# Nanobody substitutions against Oenococcus oeni GroES

The target is the co-chaperonin GroES from Oenococcus oeni.

Target sequence: MIKPLGDRIVLSIDQPEEEKVGGILIANNAKEKPVMGSVVAISETSVGDSKAPKSVKVGDKVMFDKYAGSQVTIDGEDYLIVHEKDILGVL

Starting nanobody, numbered sequentially along the chain: QVQLVESGGGSVQAGGSLRLSCAASGTTLSRYTMGWFRQAPGKEREGVAALRNFLRLSYYADSVKGRFTVSLDNAKNTVYLQMNSLKPEDTALYYCAAGLNIPGDPLDPSLYDYWGQGTQVTVSA

Here is the predicted structure of the unmutated complex.
């Protein structure tokens, strides 16, 4: 499990069922669909001016900026690391 | 290393359709962000469409929205660009590009690591 630093939040992305036509994946248009993930880790360590997040907790379902996030693969599992400012809302 | 080979370019009359292919070797594309870019003579390279596979999201330049569709065939390790209702303004050399971690706008060509050689698309009036 990665421990994020600064203002970072680790998200897991629930993959919806893929829309396929003839075995070809058709991705959702980012301008037409909300992007949502589940909080799996939150930084507990401020680094310089990057303050540890206080707006979310592990297990929250959040909406986030569709242009944000760094993808990481850890032990074969894929995550998205975002900054707290990239969270648009908690559900 | 990732190698990308585009194909499917050619000449078509306005209103026609073409499908470009980008076959990858050296890795699987399932975790990559893939982009299609184009460059017309005398112009800068511009983003056309992109696919963030991890998020299952596609992105389009306003000039091609509703006409172009990006898609992925994981079994063939190939990304496609379906181009419909083609216009003479779509004439350009089209490039496929790939990157694992694209910070920011997926239509920004400066963010991509791997590039194909390009395939020419010519749309006559």
């Amino acid at each position: 499990m990665i421990k994020p630093l600064g203002d970072r939040i680790v998200l897991s992305i629930d993959q919806p069922e893929e829309e396929k036509v003839g075995g070809i994946l058709i991705a959702n248009n980012a301008k037409e669909k909300p992007v949502m993930g589940s909080v799996v880790a939150i930084s507990e360590t401020s680094v310089g001016d990057s303050k540890a997040p206080k707006s979310v907790k592990v297990g929250d379902k959040v909406m986030f900026d569709k242009y944000a996030g760094s993808q990481v693969t850890i032990d074969g599992e894929d995550y998205l690391i975002v900054h707290e400012k990239d969270i648009l809302g908690v559900l | 290393q990732v190698q990308l080979v585009e194909s499917g370019g050619g000449s078509v009359q306005a209103g026609g359709s073409l499908r470009l292919s980008c076959a990858a070797s050296g890795t699987t594309l399932s975790r990559y962000t893939m982009g299609w870019f184009r460059q017309a003579p005398g112009k800068e390279r511009e983003g056309v469409a992109a696919l963030r596979n991890f998020l299952r999201l596609s992105y389009y330049a306003d000039s091609v929205k509703g006409r172009f569709t990006v898609s992925l065939d994981n079994a063939k390790n190939t990304v496609y660009l379906q181009m419909n209702s083609l216009k003479p303004e779509d004439t350009a050399l089209y490039y496929c590009a790939a990157g694992l971690n694209i910070p920011g706008d997926p239509l920004d060509p400066s963010l991509y690591d791997y590039w194909g050689q390009g395939t020419q698309v010519t749309v006559s009036a």

All structures and outcomes here are computed predictions, untested by experiment.

## CDR1 and CDR2 beside target Asp78 and Gln15

The first mutant carries Arg31Ser and Phe54Leu. In the starting design, which serves as the current lead, binder Arg31 forms a salt bridge with target Asp78, and binder Phe54 lies against target Ile13, Gln71, Asp78, Tyr79 and Leu80. The mutant's predicted grip is looser than before, and it is dropped. No reliable pose emerges, but losing either the charge pair or the broad aromatic surface could explain the decline.

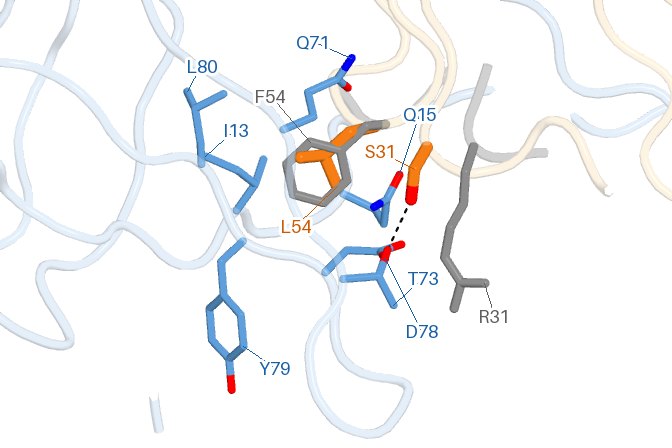
Phe54Leu and Arg31Ser near target Ile13, Gln71, Asp78 and Leu80, with old side chains in gray, new ones in orange and target residues in blue. Only one of the repeated predictions is pictured each time, with dashes for its possible hydrogen bonds; the discussion ignores those that don't recur across predictions.

Arg56Ile comes with Asp105Glu. Binder Arg56 hydrogen-bonds to target Gln15 and pairs with target Glu18, while Asp105 in CDR3 only grazes target Tyr67. Against the current lead, the computed binding outcome is a loss. The mutant's placement is uncertain. Position 56 is the likelier cause, since isoleucine can make neither of arginine's polar side-chain contacts.

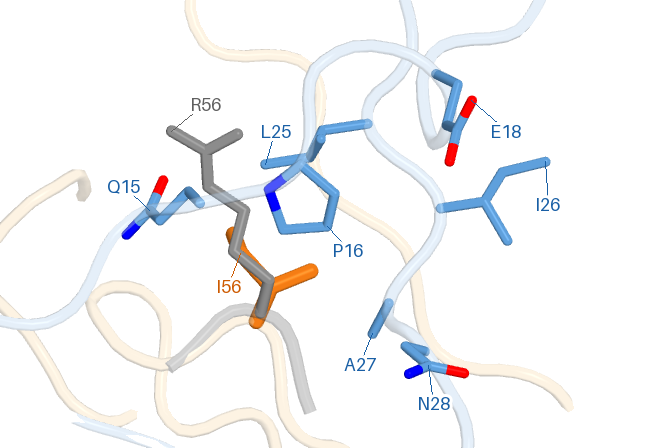
Arg56Ile beside target Gln15, Glu18, Leu25 and Asn28.

Arg56Ile is next paired with Asn101Tyr, which replaces a CDR3 residue resting on target Ser70. The modelled grip is loosened greatly, and the new contacts cannot be read with confidence. The drop is larger than with the previous pairing, which suggests that a bulky ring at 101 adds a cost of its own.

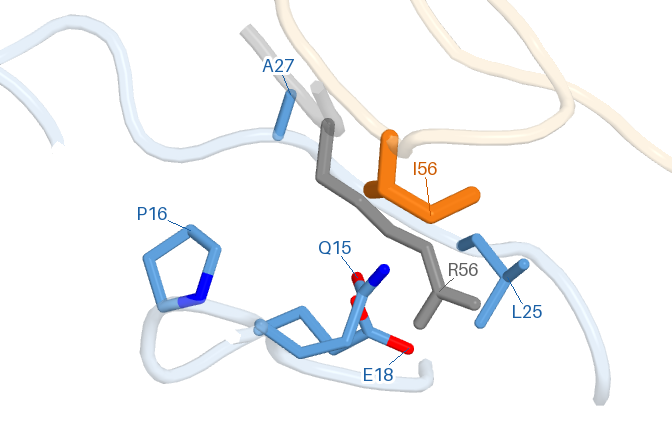
Arg56Ile with target Gln15, Pro16, Glu18 and Leu25.

## CDR2 along target Leu25 to Ala30 and Lys66 to Ala68

Tyr59Asp and Pro106Tyr change two binder residues that lean on target Tyr67. Tyr59 also touches target Ala30 and hydrogen-bonds to the backbone of target Lys66. My read of the prediction is a probable loss in affinity. There is no dependable structure, though trading an aromatic ring for a short carboxylate plausibly costs packing, and removing proline may relax CDR3.

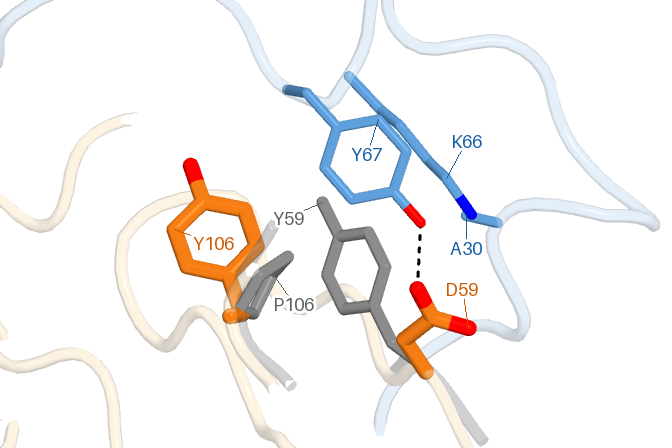
Tyr59Asp and Pro106Tyr around target Ala30, Lys66 and Tyr67.

Arg52Ser and Ser58Ala both alter CDR2 residues that hydrogen-bond to the target backbone, Arg52 at Lys66 and Ala68, and Ser58 at Asn28 and Ala30. The mutant is predicted to be affinity-lowering. Its binding mode is unresolved, but a serine at 52 is probably too short to reach the backbone that arginine engages.

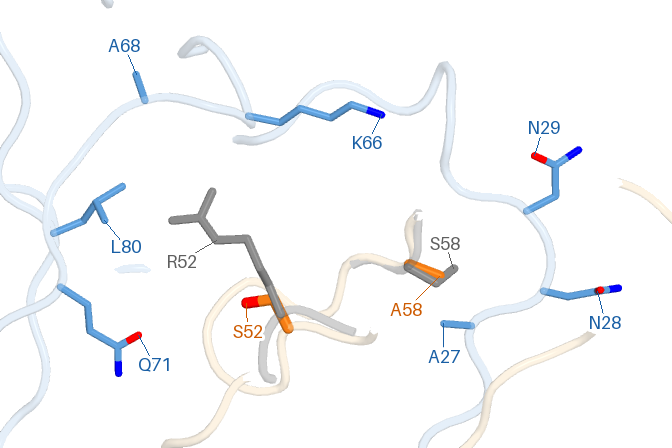
Ser58Ala and Arg52Ser near target Asn28, Lys66 and Ala68.

Asn53Thr is combined with Leu57Met. Binder Asn53 brushes target Leu25, and binder Leu57 sits against target Asn28, Ala30 and Val35. With these in place, the binder is expected to underperform the current lead. Without a trustworthy pose, the contacts offer no explanation.

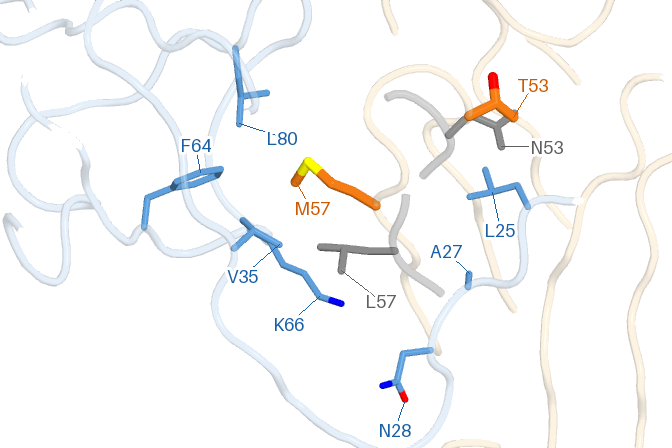
Leu57Met and Asn53Thr among target Leu25, Asn28, Val35 and Lys66.

Leu57Ile and Tyr59Met change the leucine beside target Val35 and the tyrosine beside target Tyr67. The predicted grip is looser than before, and the complex is poorly defined. Both new side chains are hydrophobic, so shape may matter here, particularly the flat ring at 59. The starting design remains the current lead.

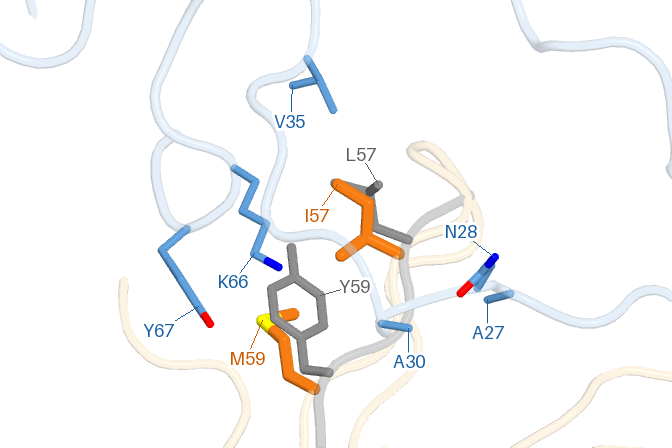
Leu57Ile and Tyr59Met beside target Ala30, Val35, Lys66 and Tyr67.

Ser58Trp comes with Ile102Ser. Binder Ser58 makes backbone hydrogen bonds with target Asn28 and Ala30, whereas Ile102 in CDR3 has no steady partner. The computed binding outcome is a gain, and this mutant becomes the current lead.

Trp58 now lies on target Ile26 and Ala27, and Ser102 skims target Gly69. The backbone bonds from 58 disappear, binder Leu57 exchanges target Asn28 and Ala30 for Lys66, and binder Arg52 adds a bond to the backbone of target Gly69. Covering a hydrophobic patch with a large ring is the likely benefit, although neither substitution is tested alone.

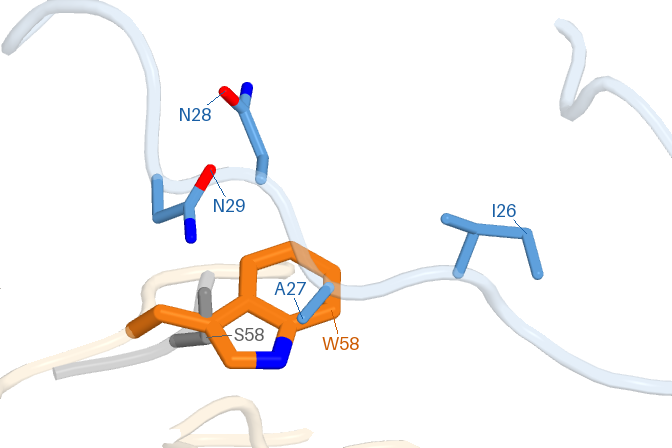
Ser58Trp with target Ile26, Ala27, Asn28 and Asn29.

## The target Ile13 and Leu80 patch and its rim

Phe54Asn and Arg56Lys are made on the new lead. Binder Phe54 spans the target surface from Ile13 to Leu80, and binder Arg56 contacts target Gln15, Glu18 and now Leu25. The modelled grip is loosened sharply, with no credible pose. Lysine keeps the positive charge, so suspicion falls mainly on putting a small polar amide where the ring covered hydrophobic surface.

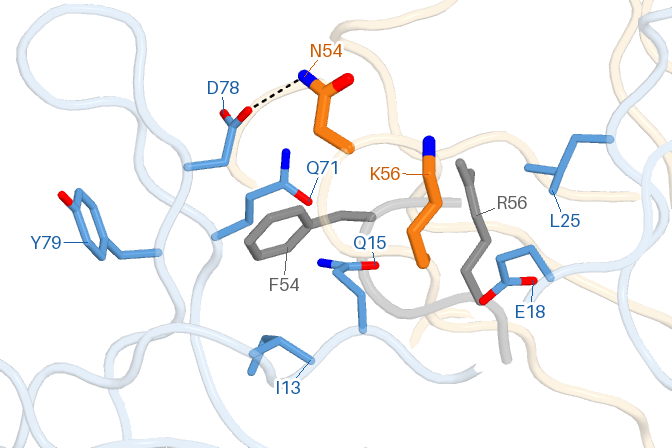
Phe54Asn and Arg56Lys near target Ile13, Gln15, Glu18 and Tyr79.

Leu55Asp is paired with Pro103Ser. Binder Leu55 touches target Ile13 and Leu80, while Pro103 in CDR3 fits against target Ala68, Gly69 and Ser70. I read the prediction as a probable large loss in affinity. The geometry is unsettled, but burying a carboxylate among aliphatic side chains should be costly, and serine lacks proline's rigidity.

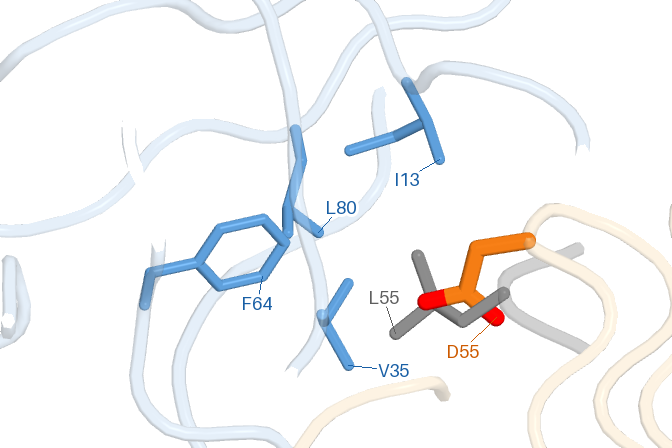
Leu55Asp among target Ile13, Val35, Phe64 and Leu80.

Arg31Lys and Arg52Phe replace the arginine paired with target Asp78 and the one bonded to the backbone of target Lys66, Ala68 and Gly69. The mutant is computed to be strongly affinity-lowering and cannot be placed reliably. Lysine could still form a salt bridge, whereas a phenyl ring cannot donate those hydrogen bonds, so position 52 probably accounts for more of the damage.

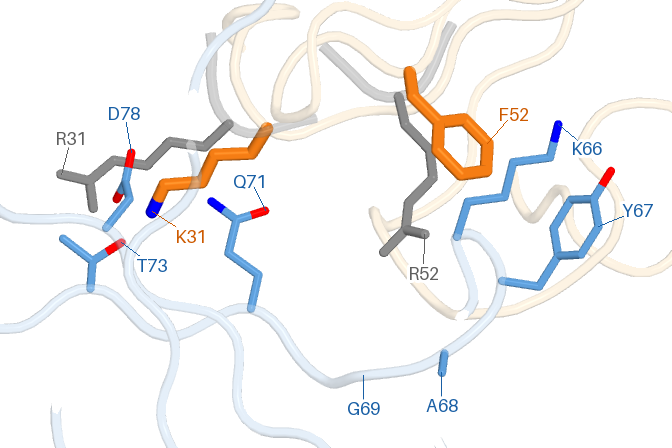
Arg52Phe and Arg31Lys with target Lys66, Ala68, Gly69 and Asp78.

Leu55Tyr enlarges the residue on target Ile13 and Leu80, and Tyr59Phe removes the hydroxyl from the residue bonded to the backbone of target Lys66. With both in place, the binder is predicted to roughly match the current lead, which is retained. Tyr55 reaches target Val35, Phe64 and Leu80 and bonds to the backbone of target Ala68, while Phe59 stays on target Lys66 and Tyr67. However, binder Arg52 loses its bonds to target Ala68 and Gly69, so the gains and losses may cancel.

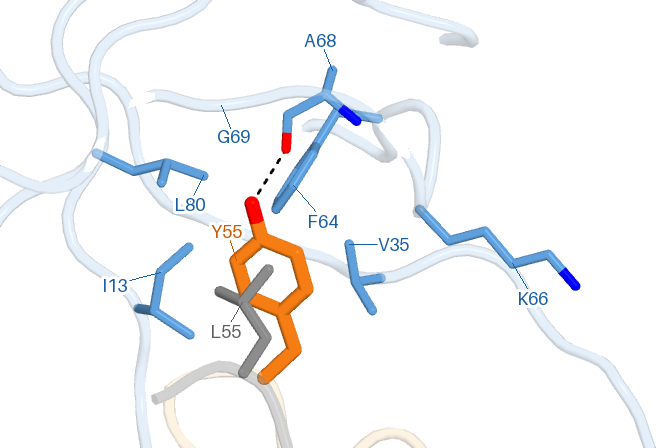
Leu55Tyr near target Val35, Phe64, Ala68 and Leu80.

Tyr59Phe is then combined with Asp105Glu. Both old residues adjoin target Tyr67, Asp105 only lightly. The predicted grip is about as tight as before, and the lead is unchanged. Phe59 keeps its packing on target Lys66 and Tyr67 without the hydrogen bond, and Glu105 stays peripheral. The ring at 59 therefore seems to matter more than its hydroxyl.

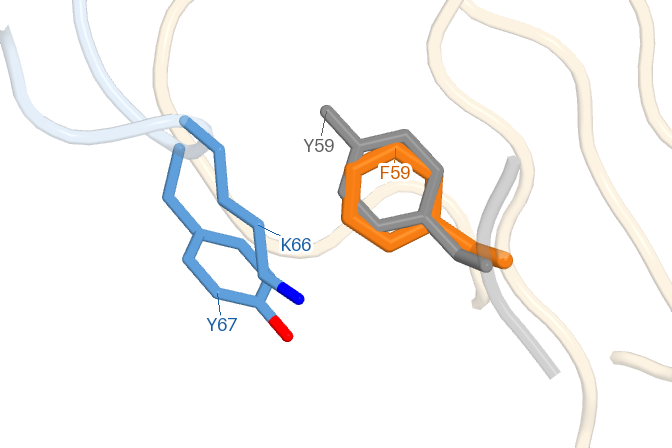
Tyr59Phe beside target Lys66 and Tyr67.

Leu55Glu and Arg56His alter the leucine on target Ile13 and Leu80 and the arginine paired with target Glu18. Relative to the current lead, the modelled binding outcome is a loss. Glu55 keeps only target Leu80. His56 rests on target Gln15 and bonds through its backbone to target Lys33, but the salt bridge is gone. New contacts elsewhere apparently fail to offset that loss and the charge placed on a hydrophobic patch.

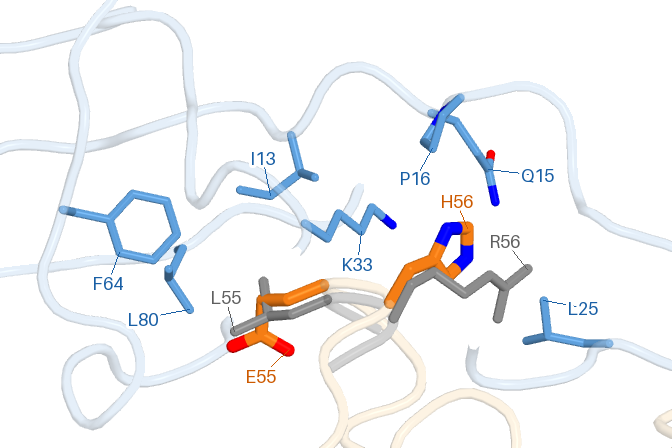
Arg56His and Leu55Glu around target Ile13, Gln15, Lys33 and Leu80.

The binder is next altered by Arg56Met and Pro106Tyr, at residues facing target Gln15, Glu18 and Leu25, and target Tyr67, respectively. Its computed grip is thereby loosened. Met56 retains only the Leu25 contact, while Tyr106 still meets Tyr67. The missing hydrogen bond and salt bridge at 56 are the simplest explanation, though a cost from replacing proline cannot be excluded.

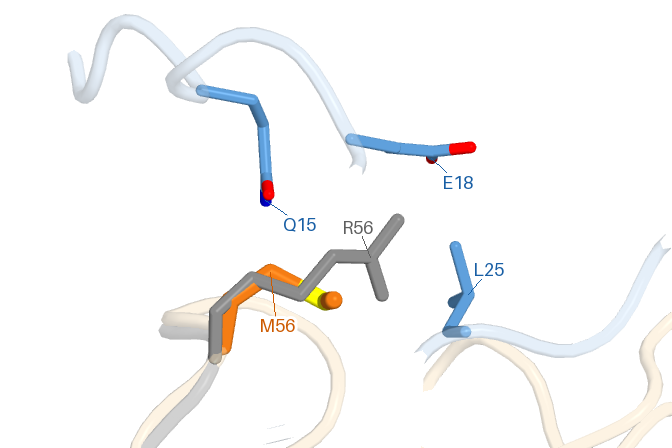
Arg56Met with target Gln15, Glu18 and Leu25.

## Contacts at target Ile26, Gln71 and Lys66

Trp58Phe comes with Asn101Asp. Binder Trp58 covers target Ile26 and Ala27, and binder Asn101 now hydrogen-bonds to target Gln71. My read of the prediction is a probable gain in affinity, and both substitutions enter the current lead.

Phe58 touches target Leu25 as well as Ile26 and Ala27. Asp101 remains against target Gln71 without the hydrogen bond, and binder Arg31 also settles onto Gln71. The smaller ring may fit the hydrophobic stretch more neatly, but the credit cannot be assigned to either change alone.

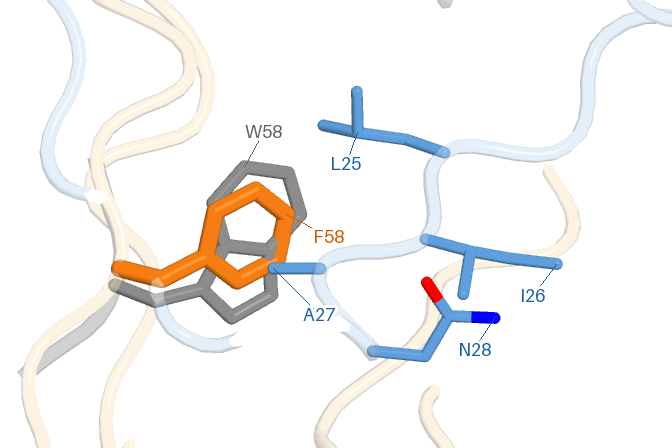
Trp58Phe beside target Leu25, Ile26, Ala27 and Asn28.

Arg31Leu and Asp101Gln change two binder residues resting on target Gln71. Arg31 also hydrogen-bonds to target Thr73 and pairs with target Asp78. This mutant is predicted to be strongly affinity-lowering and is set aside. Leu31 makes only glancing contact with target Gln71 and Asp78, as does Gln101 with target Gly69 through Gln71. Losing arginine's charge and reach probably releases this polar edge, with the change at 101 possibly contributing.

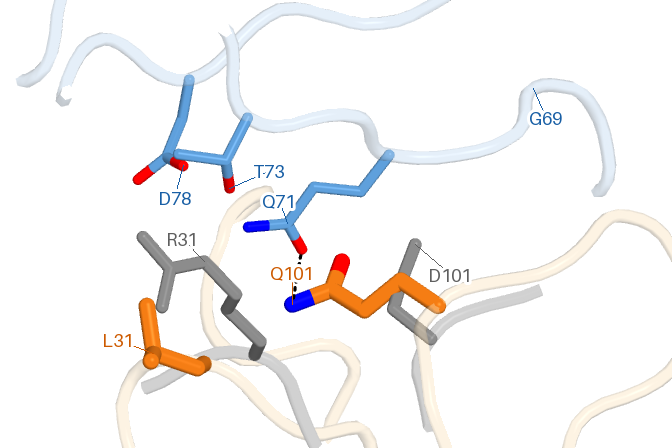
Arg31Leu and Asp101Gln near target Gly69, Gln71, Thr73 and Asp78.

Leu57Val is combined with Tyr59Phe. Binder Leu57 lies on target Val35 and Lys66, and binder Tyr59 on target Lys66 and Tyr67. With these in place, the binder is predicted to outbind the current lead, and both are kept. The new residues hold the same packing partners, the hydrogen bond from 59 is lost, and binder Asp105 closes onto target Tyr67. Tyr59Phe appeared earlier in two neutral mutants, which points tentatively to valine, but the background differs and the contacts do not clearly explain the gain.

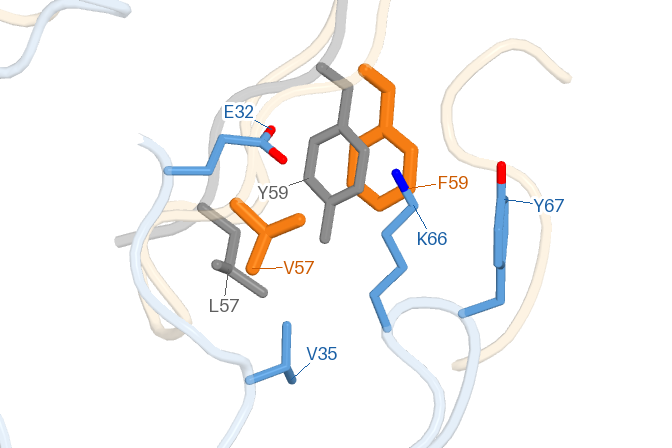
Tyr59Phe and Leu57Val with target Glu32, Val35, Lys66 and Tyr67.

## The whole interface

The best design carries Leu57Val, Ser58Phe, Tyr59Phe, Asn101Asp and Ile102Ser. It is predicted to bind far better than the starting nanobody, with moderate confidence in the modelled interface.

Final sequence: QVQLVESGGGSVQAGGSLRLSCAASGTTLSRYTMGWFRQAPGKEREGVAALRNFLRVFFYADSVKGRFTVSLDNAKNTVYLQMNSLKPEDTALYYCAAGLDSPGDPLDPSLYDYWGQGTQVTVSA

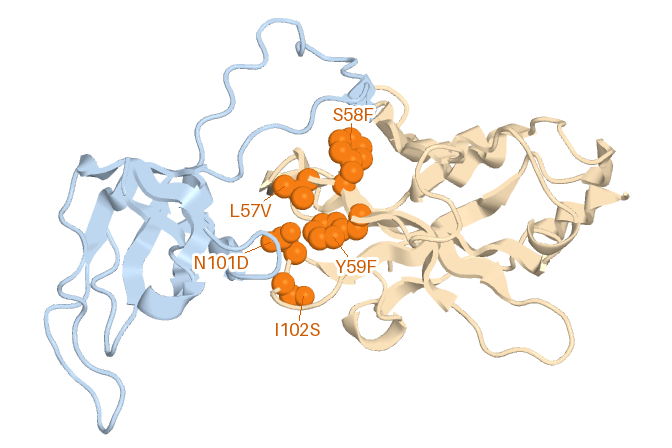
The final complex, with the target in pale blue, the binder in pale orange and side chains that differ from the start as orange spheres.

Because substitutions come in pairs, preferences at single positions are inferences. The predictions favor a largely hydrophobic CDR2, with Phe54 and Leu55 covering target Ile13 and Leu80, and a compact valine at 57 against target Val35 and Lys66. They also favor aromatic rings at 58, over target Ile26 and Ala27, and at 59, against target Lys66 and Tyr67. Phenylalanine serves at both.

Around this core, they favor arginine at binder position 31 for target Asp78, and at 52 for the target backbone from Lys66 to Gly69. Binder Arg56 also looks worth keeping, since every mutant replacing it fares worse, although it is not among the final design's main contacts. In CDR3, the favored design places Asp101 by target Gln71 and retains Pro103 and Pro106 along the target's Tyr67 loop.

The changes to avoid, on these predictions, are acidic residues at binder position 55, loss of the ring at 54 or 59, larger side chains at 101, and replacement of those arginines and prolines.